Thioredoxin is a small protein that reduces disulfide bonds in other proteins, and the one targeted here came from Bacilli. The site was a patch of loops and a short stretch of helix, combining a tryptophan, other hydrophobic residues and several acidic side chains. The binder was a nanobody.

Target sequence: MVKEITDATFEQETSEGLVLTDFWATWCGPCRMVAPVLEEIQEERGEALKIVKMDVDENPETPGSFGVMSIPTLLIKKDGEVVETIIGYRPKEELDEVINKYV

Starting nanobody: QVQLVESGGGLVQAGGSLRLSCAASGRTDSIQFMGWFRRAPGKEREFVATILWSDGITFYTDSVKGRFTISRDHAKNTVSLQMNSLRPEDTAVYYCAALEGMIGPRYAKFYNYWGQGTRVTVSA

Predicted structure:
């Protein structure tokens, strides 16, 4: 299950290992389409990948600091460093290809 | 490179109505939200209402819900704020603002373009 995080917990939750952050909002249709894909990936990858999500309406500071302009945006960090930024909906196959670069 | 021009402000008695309008010109194709903020004398600028240009999804601050209605006109590149049941505490300079991204539509600091403001005074 993809964990919900906040501006206050983002650094703590994303500083180690391979972490994918889903920036989303409740009013965003494509965000709702990507959510079940991310739950499936989290289940399949187990401890190799940590997937978290952040509601940008409640937590605007973090996406702002990374220059996020649109949602959904998926930010992949490896050991605290951003290695990928994926903008917009992508099917699972495309996300898996990107993730496989870093596992 | 986006200019915003407000109109429709004025003096009205409590319980009355006003309609504000904001026309956008220039390079407007990147604008995602257009909305209204206000500044009362001696106070900081506060969020009033905004609308997502593509879908018409709206956001309102709690104190204006049910009284104010934001709407958009694609043909004229305008956003309007219908203000009904006005109260003295609605007295402020109202600013039109435009946001190029989708992050923080309720927070002034994320808005890229601002109008010069139109004064609304609601007398008791």
């Amino acid at each position: 299950m993809v964990k919900e995080i906040t501006d206050a917990t983002f650094e703590q939750e994303t500083s180690e290992g391979l972490v994918l952050t889903d920036f989303w909002a409740t009013w965003c249709g494509p965000c709702r389409m990507v959510a079940p894909v991310l739950e499936e990936i989290q289940e399949e990858r187990g401890e190799a990948l940590k997937i978290v999500k952040m509601d940008v309406d409640e937590n605007p500071e973090t996406p702002g600091s990374f220059g996020v302009m649109s949602i959904p945006t998926l930010l992949i960090k490896k050991d605290g460093e951003v290695v990928e930024t994926i903008i917009g909906y992508r099917p699972k196959e495309e996300l898996d290809e990107v993730i496989n670069k870093y596992v | 490179q986006v200019q915003l021009v407000e109109s429709g402000g004025g003096l009205v008695q409590a319980g009355g109505s006003l309609r504000l309008s904001c026309a956008a010109s220039g390079r407007t194709d990147s604008i995602q939200f257009m909305g209204w903020f206000r500044r009362a004398p001696g106070k900081e600028r506060e969020f009033v209402a905004t609308i997502l240009w593509s879908d018409g999804i709206t956001f309102y601050t709690d104190s204006v819900k049910g009284r104010f209605t934001i709407s958009r006109d694609h043909a004229k590149n305008t956003v309007s704020l219908q203000m009904n049941s006005l109260r003295p505490e609605d007295t402020a300079v109202y600013y039109c603002a435009a946001l190029e991204g989708m992050i923080g539509p309720r927070y002034a600091k994320f808005y890229n373009y601002w109008g010069q403001g139109t004064r609304v005074t609601v007398s008791a």

Numbering runs sequentially along each chain rather than following an antibody scheme. All structures and outcomes were computed, and none was checked by experiment.

At the start, nanobody F33 in CDR1 and L52, I57 and F59 in CDR2 gathered around target W27. CDR3 supplied the rest: M102 lay against target W27, S70 and I71, while I103 met V56, P60, P63 and V68. Nanobody Y107 and F110 rested on target P60, and R106 and K109 formed salt bridges with target E58 and E61, respectively. Each mutant was built from and compared with the best design so far, called the reference.

## Mutant 1: M102E/R106K

M102E/R106K, in CDR3, was predicted to be tolerated, with no real gain. Glutamate kept methionine's packing and its backbone hydrogen bond with target M69, and added a hydrogen bond to the backbone of target I71. Lysine, however, lost arginine's salt bridge with target E58 and its bond to the D57 backbone. A gain and a loss may have cancelled, and the starting design remained the reference.

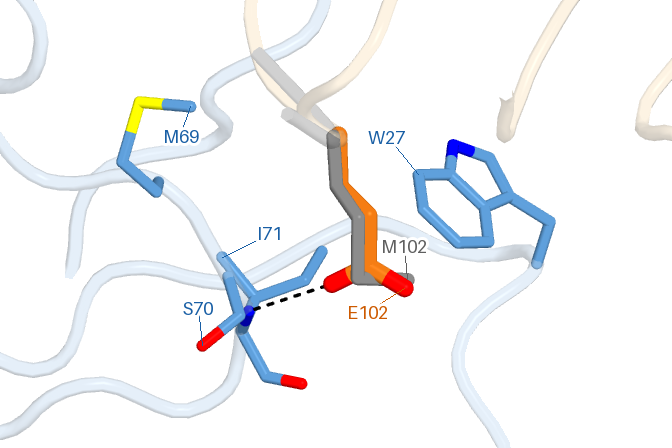
M102E beside target W27, M69, S70 and I71, with the old side chain in gray, the new one in orange and target residues in blue. Here and below, any dashes link polar atoms that lie close in one sampled model; the discussion ignores those that don't recur across predictions.

## Mutant 2: G101S/M102E

G101S/M102E was predicted to be advantageous. Glycine had only grazed target M69, whereas serine settled against it. E102 again bonded to the target's I71 backbone, as a carboxylate can and methionine does only poorly, and this time nanobody R106 was retained. Either mutation could have contributed, and both entered the new reference.

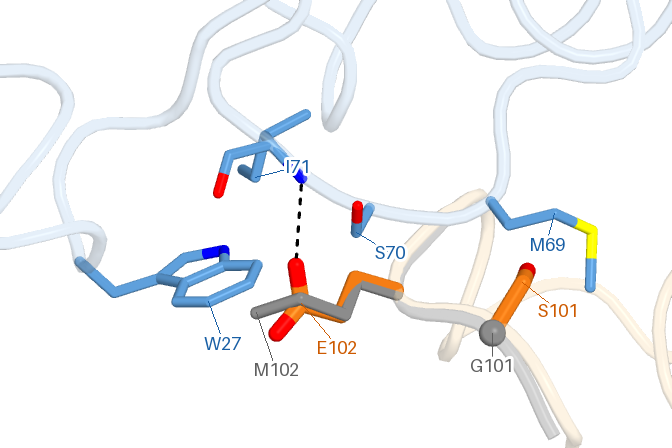
G101S and M102E with target W27, M69, S70 and I71.

## Mutant 3: S101D/Y107R

The CDR3 pair S101D/Y107R was expected to hurt badly and was dropped. The new residues still touched target M69 and P60, respectively, and nanobody I103 gained contact with M69. Each mutation nevertheless placed a charge against a nonpolar side chain, which plausibly cost hydration without offering a partner in return.

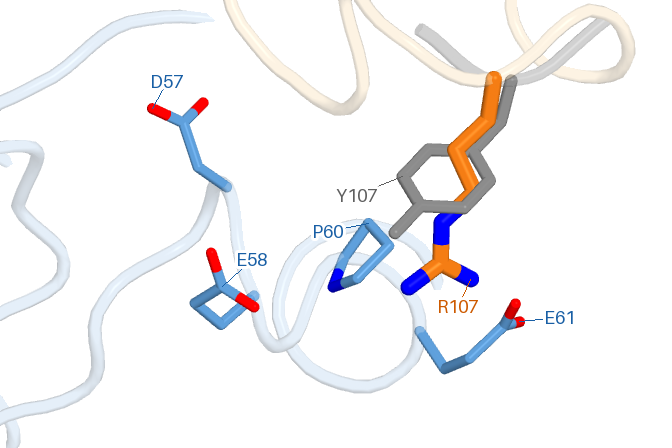
Y107R near target D57, E58, P60 and E61.

## Mutant 4: Q32E

Q32E, in CDR1, was predicted to be neutral. Neither glutamine nor glutamate made lasting contact with the target, which probably explains why the added charge mattered so little. Nanobody I103 again picked up target M69, but the reference stayed unchanged.

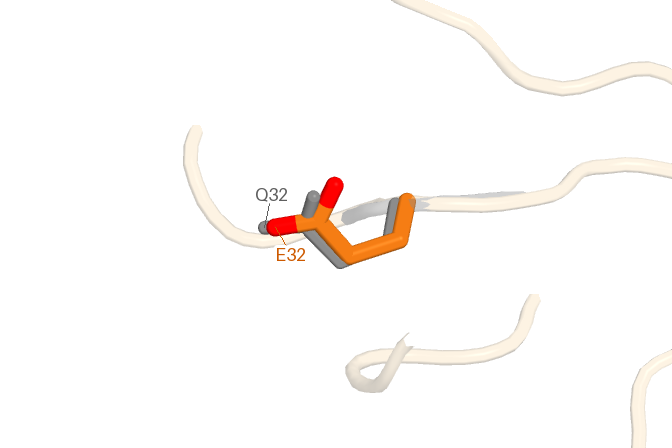
Q32E, with no target residue close enough to draw.

## Mutant 5: R106Y/F110V

R106Y/F110V was predicted to be severely damaging. Tyrosine lay against target D57 but gave up arginine's hydrogen bond there and the salt bridge with E58. Valine, much smaller than phenylalanine, hardly reached target P60. With polar and hydrophobic contacts lost together, the blame could not be divided, and neither mutation was kept.

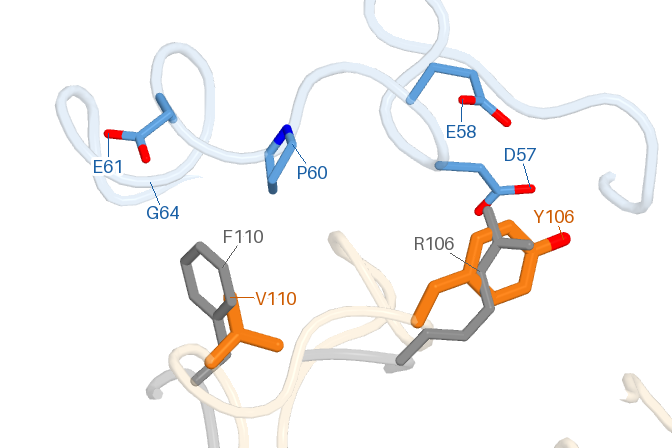
R106Y and F110V with target D57, E58, P60, E61 and G64.

## Mutant 6: L52R/R106S

Heavy damage was predicted for L52R/R106S, which was discarded. The mutant could not be placed reliably on the target, so its contacts were unknown. In the reference, L52 had touched target W27 and R106 had engaged D57 and E58. A charge beside the tryptophan, a serine too short to reach the acidic patch, or both might have been responsible.

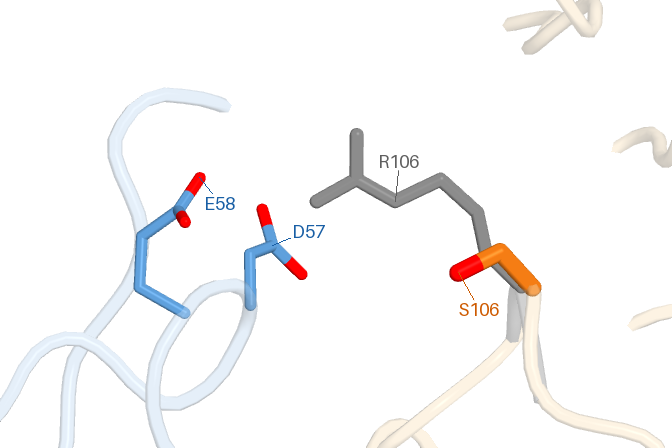
R106S near target D57 and E58, with the mutant laid onto the earlier design's pose.

## Mutant 7: S101I

On its own, S101I was expected to hurt. Isoleucine contacted target M69 just as serine had, so the contacts offered no clear explanation. A bulkier, branched side chain may have fitted this part of CDR3 less well, even beside a hydrophobic partner. Serine stayed.

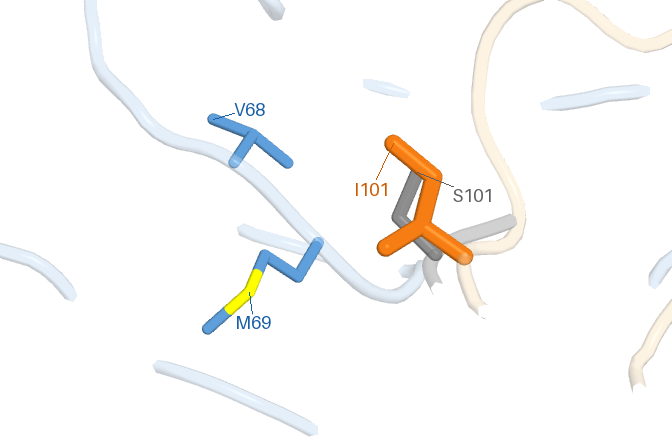
S101I beside target V68 and M69.

## Mutant 8: F110N

F110N was predicted to be damaging, so phenylalanine was retained. Its ring had rested on target P60, which asparagine only brushed. Aromatic rings pack well against proline, and losing that surface was the likely cost. New contacts from nanobody I103 to target M69, and a salt bridge from R106 to target D57, did not compensate.

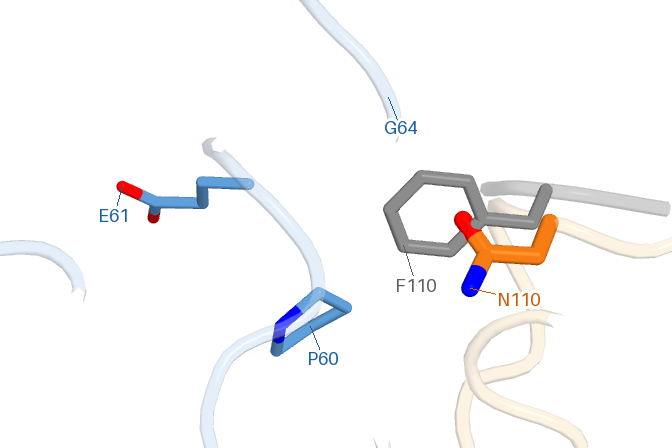
F110N with target P60, E61 and G64.

## Mutant 9: I57F/E102L

Combining CDR2 and CDR3 changes, I57F/E102L was expected to hurt and was not kept. Phenylalanine maintained isoleucine's contact with target W27. Leucine preserved glutamate's packing and the backbone pairing with target M69, but lost the hydrogen bond to I71. That loss was a plausible cause, although the larger ring at nanobody position 57 could also have mattered.

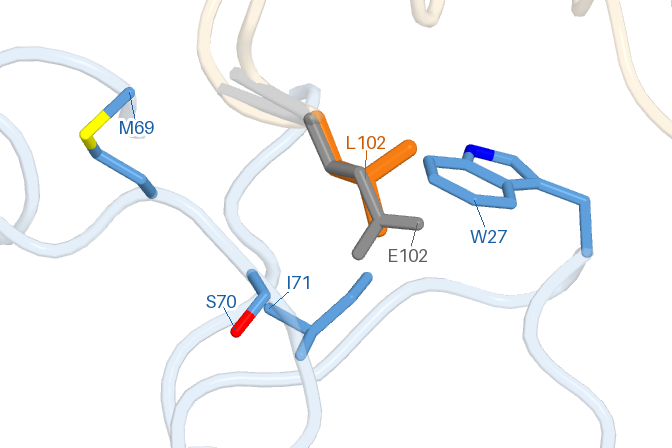
E102L among target W27, M69, S70 and I71.

## Mutant 10: S101W/E102F

S101W/E102F was predicted to be highly damaging, and the reference stood. No dependable arrangement of the complex emerged. Adjacent large rings may have crowded the place where S101 and E102 had followed the target from M69 to I71, and phenylalanine could not have supplied glutamate's side-chain hydrogen bonding.

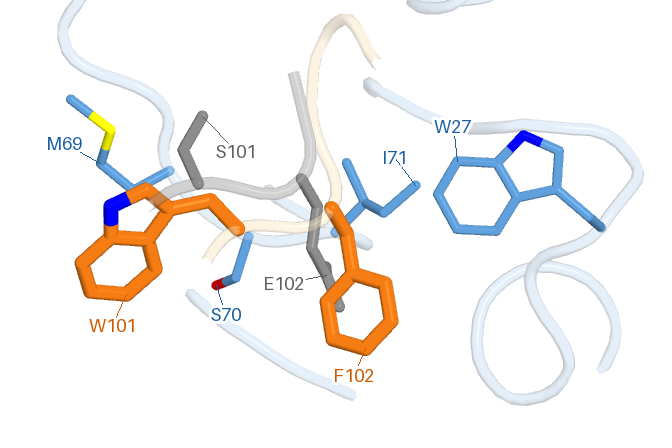
S101W and E102F with target W27, M69, S70 and I71.

## Mutant 11: D55E/A108V

D55E/A108V was expected to help, and it became the reference. Neither position 55 in CDR2 nor position 108 in CDR3 touched the target consistently, before or after, so the contacts did not explain the gain. An indirect effect on loop shape was possible from either mutation.

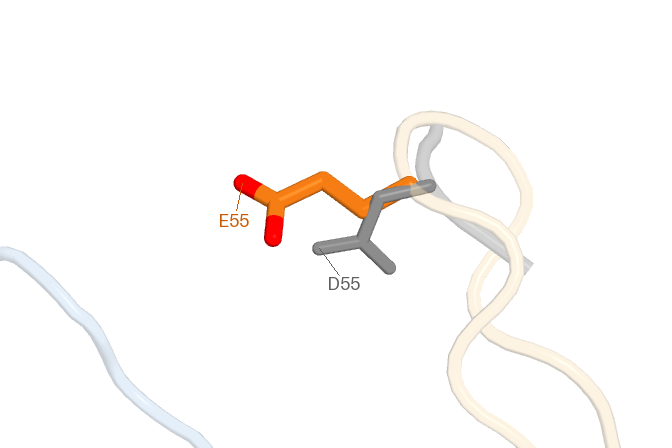
D55E, with no target residue near enough to show.

## Mutant 12: P105Y

The single CDR3 mutation P105Y was predicted to be advantageous and was carried forward. Proline had scarcely reached target D57, while tyrosine packed against it, as neighbouring nanobody R106 now did too. The larger surface, or a backbone freed from proline's constraint, may have improved the fit. Nanobody I57 lost contact with target W27, evidently an affordable change.

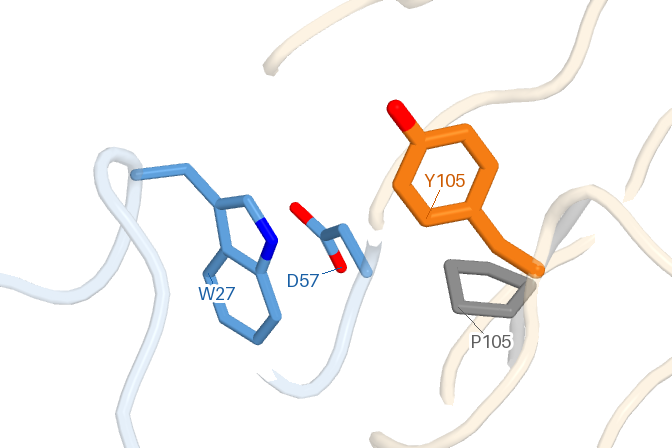
P105Y beside target W27 and D57.

## Mutant 13: S101D

S101D, this time alone, was expected to hurt greatly and was rejected. Aspartate still touched target M69, but nanobody R106 lost its hydrogen bond to the target's D57 backbone. A negative charge against methionine, directly beside nanobody E102, may have unsettled the loop. This suggested that S101D could have accounted for mutant 3, without clearing Y107R.

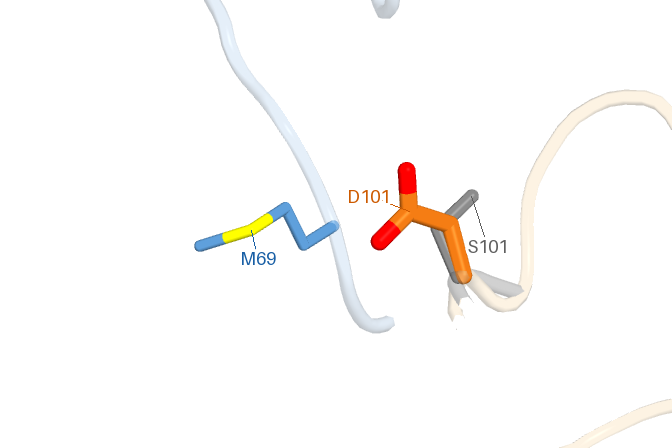
S101D next to target M69.

## Mutant 14: I103Y

I103Y was predicted to be very damaging. Tyrosine kept isoleucine's contacts with target V56, P60, P63 and V68, reached G64 and hydrogen-bonded to the V68 backbone, while nanobody R106 stopped packing against target D57. The large, polar-tipped ring may have been a poor fit for this hydrophobic patch despite its extra contacts. Isoleucine remained.

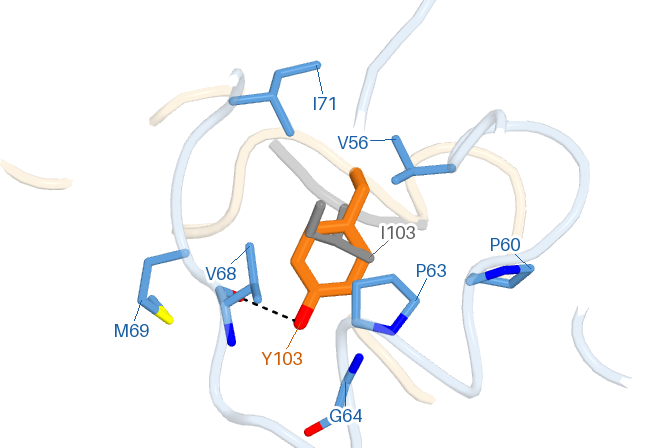
I103Y among target V56, P60, P63, G64 and V68.

## Mutant 15: E102I/Y105K

A strongly damaging effect was predicted for E102I/Y105K, so it was set aside. Like leucine earlier, isoleucine kept the packing at position 102 but lost the hydrogen bond to target I71. Lysine exchanged tyrosine's packing against target D57 for a salt bridge. Either change could have been costly, and the new charge pair did not rescue the combination.

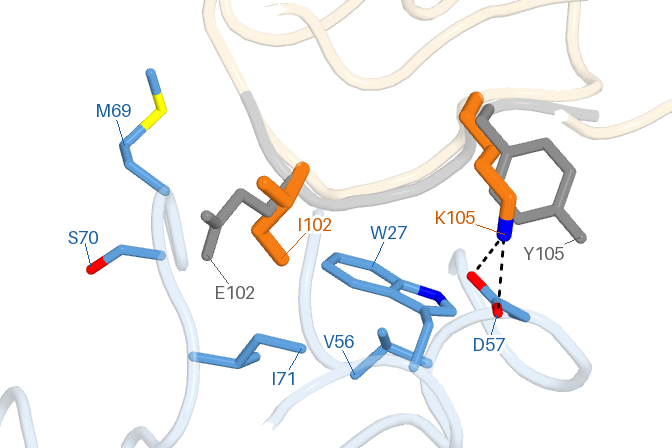
E102I and Y105K with target W27, V56, D57, M69, S70 and I71.

## Mutant 16: E100I/Y105L

E100I/Y105L was predicted to be tolerated but no better, leaving the reference in place. Isoleucine rested against target M69, which glutamate had only skimmed, and leucine touched target W27 as well as D57. Nanobody F110 also gained contact with target E61, but R106 lost its hold on D57 and E58. Added packing may have offset those losses.

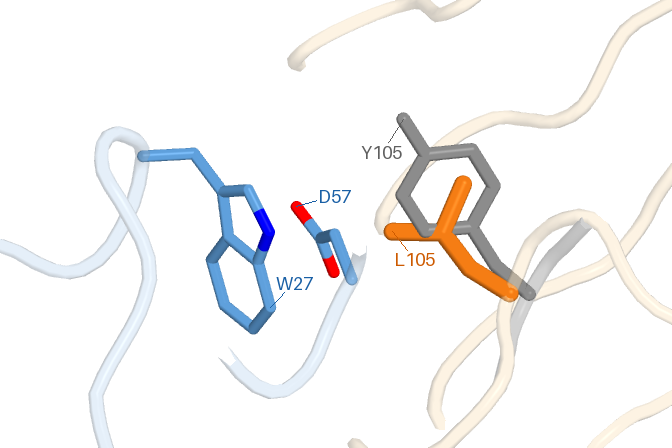
Y105L beside target W27 and D57.

## The resulting design

The best design overall was mutant 12, carrying D55E/G101S/M102E/P105Y/A108V. Together these mutations were predicted to be strongly advantageous over the start, and the interface was modelled with confidence.

Final nanobody: QVQLVESGGGLVQAGGSLRLSCAASGRTDSIQFMGWFRRAPGKEREFVATILWSEGITFYTDSVKGRFTISRDHAKNTVSLQMNSLRPEDTAVYYCAALESEIGYRYVKFYNYWGQGTRVTVSA

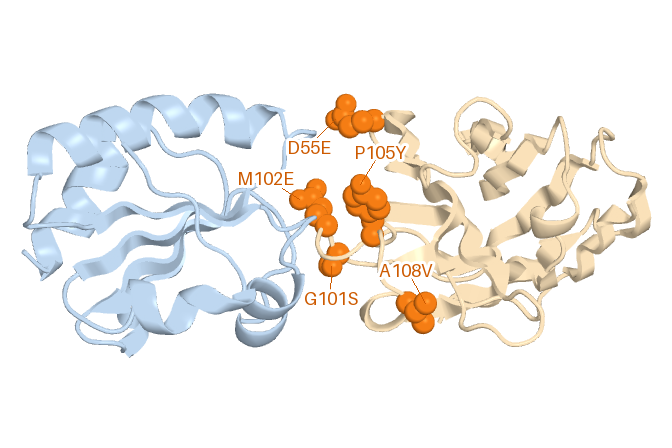
The whole final complex, with the target in pale blue, the nanobody in pale orange and side chains that differ from the start as orange spheres.

## What this target wants

The predictions favored an interface carried mainly by CDR3, with hydrophobic nanobody residues F33, L52 and F59 around target W27. Along target M69 to I71, they favored a small, uncharged serine at position 101 and a glutamate at 102 that could both pack and hydrogen-bond to the backbone, although position 102 was never changed alone.

Around target P60, the preferred design kept aliphatic I103 and aromatic Y107 and F110, with Y107 also bonding to the target's D57 backbone. At the acidic patch, it placed Y105 against target D57, R106 across D57 and E58, and K109 opposite E61. Losing R106's contacts was tolerated only alongside gains elsewhere.

The predictions argued against negative charge or bulk at nanobody position 101, tyrosine at 103 and small side chains at 110. Less directly, they disfavored hydrophobic replacements for E102. Extra contacts alone were a poor guide: a side chain's size and polarity also had to suit its part of the target.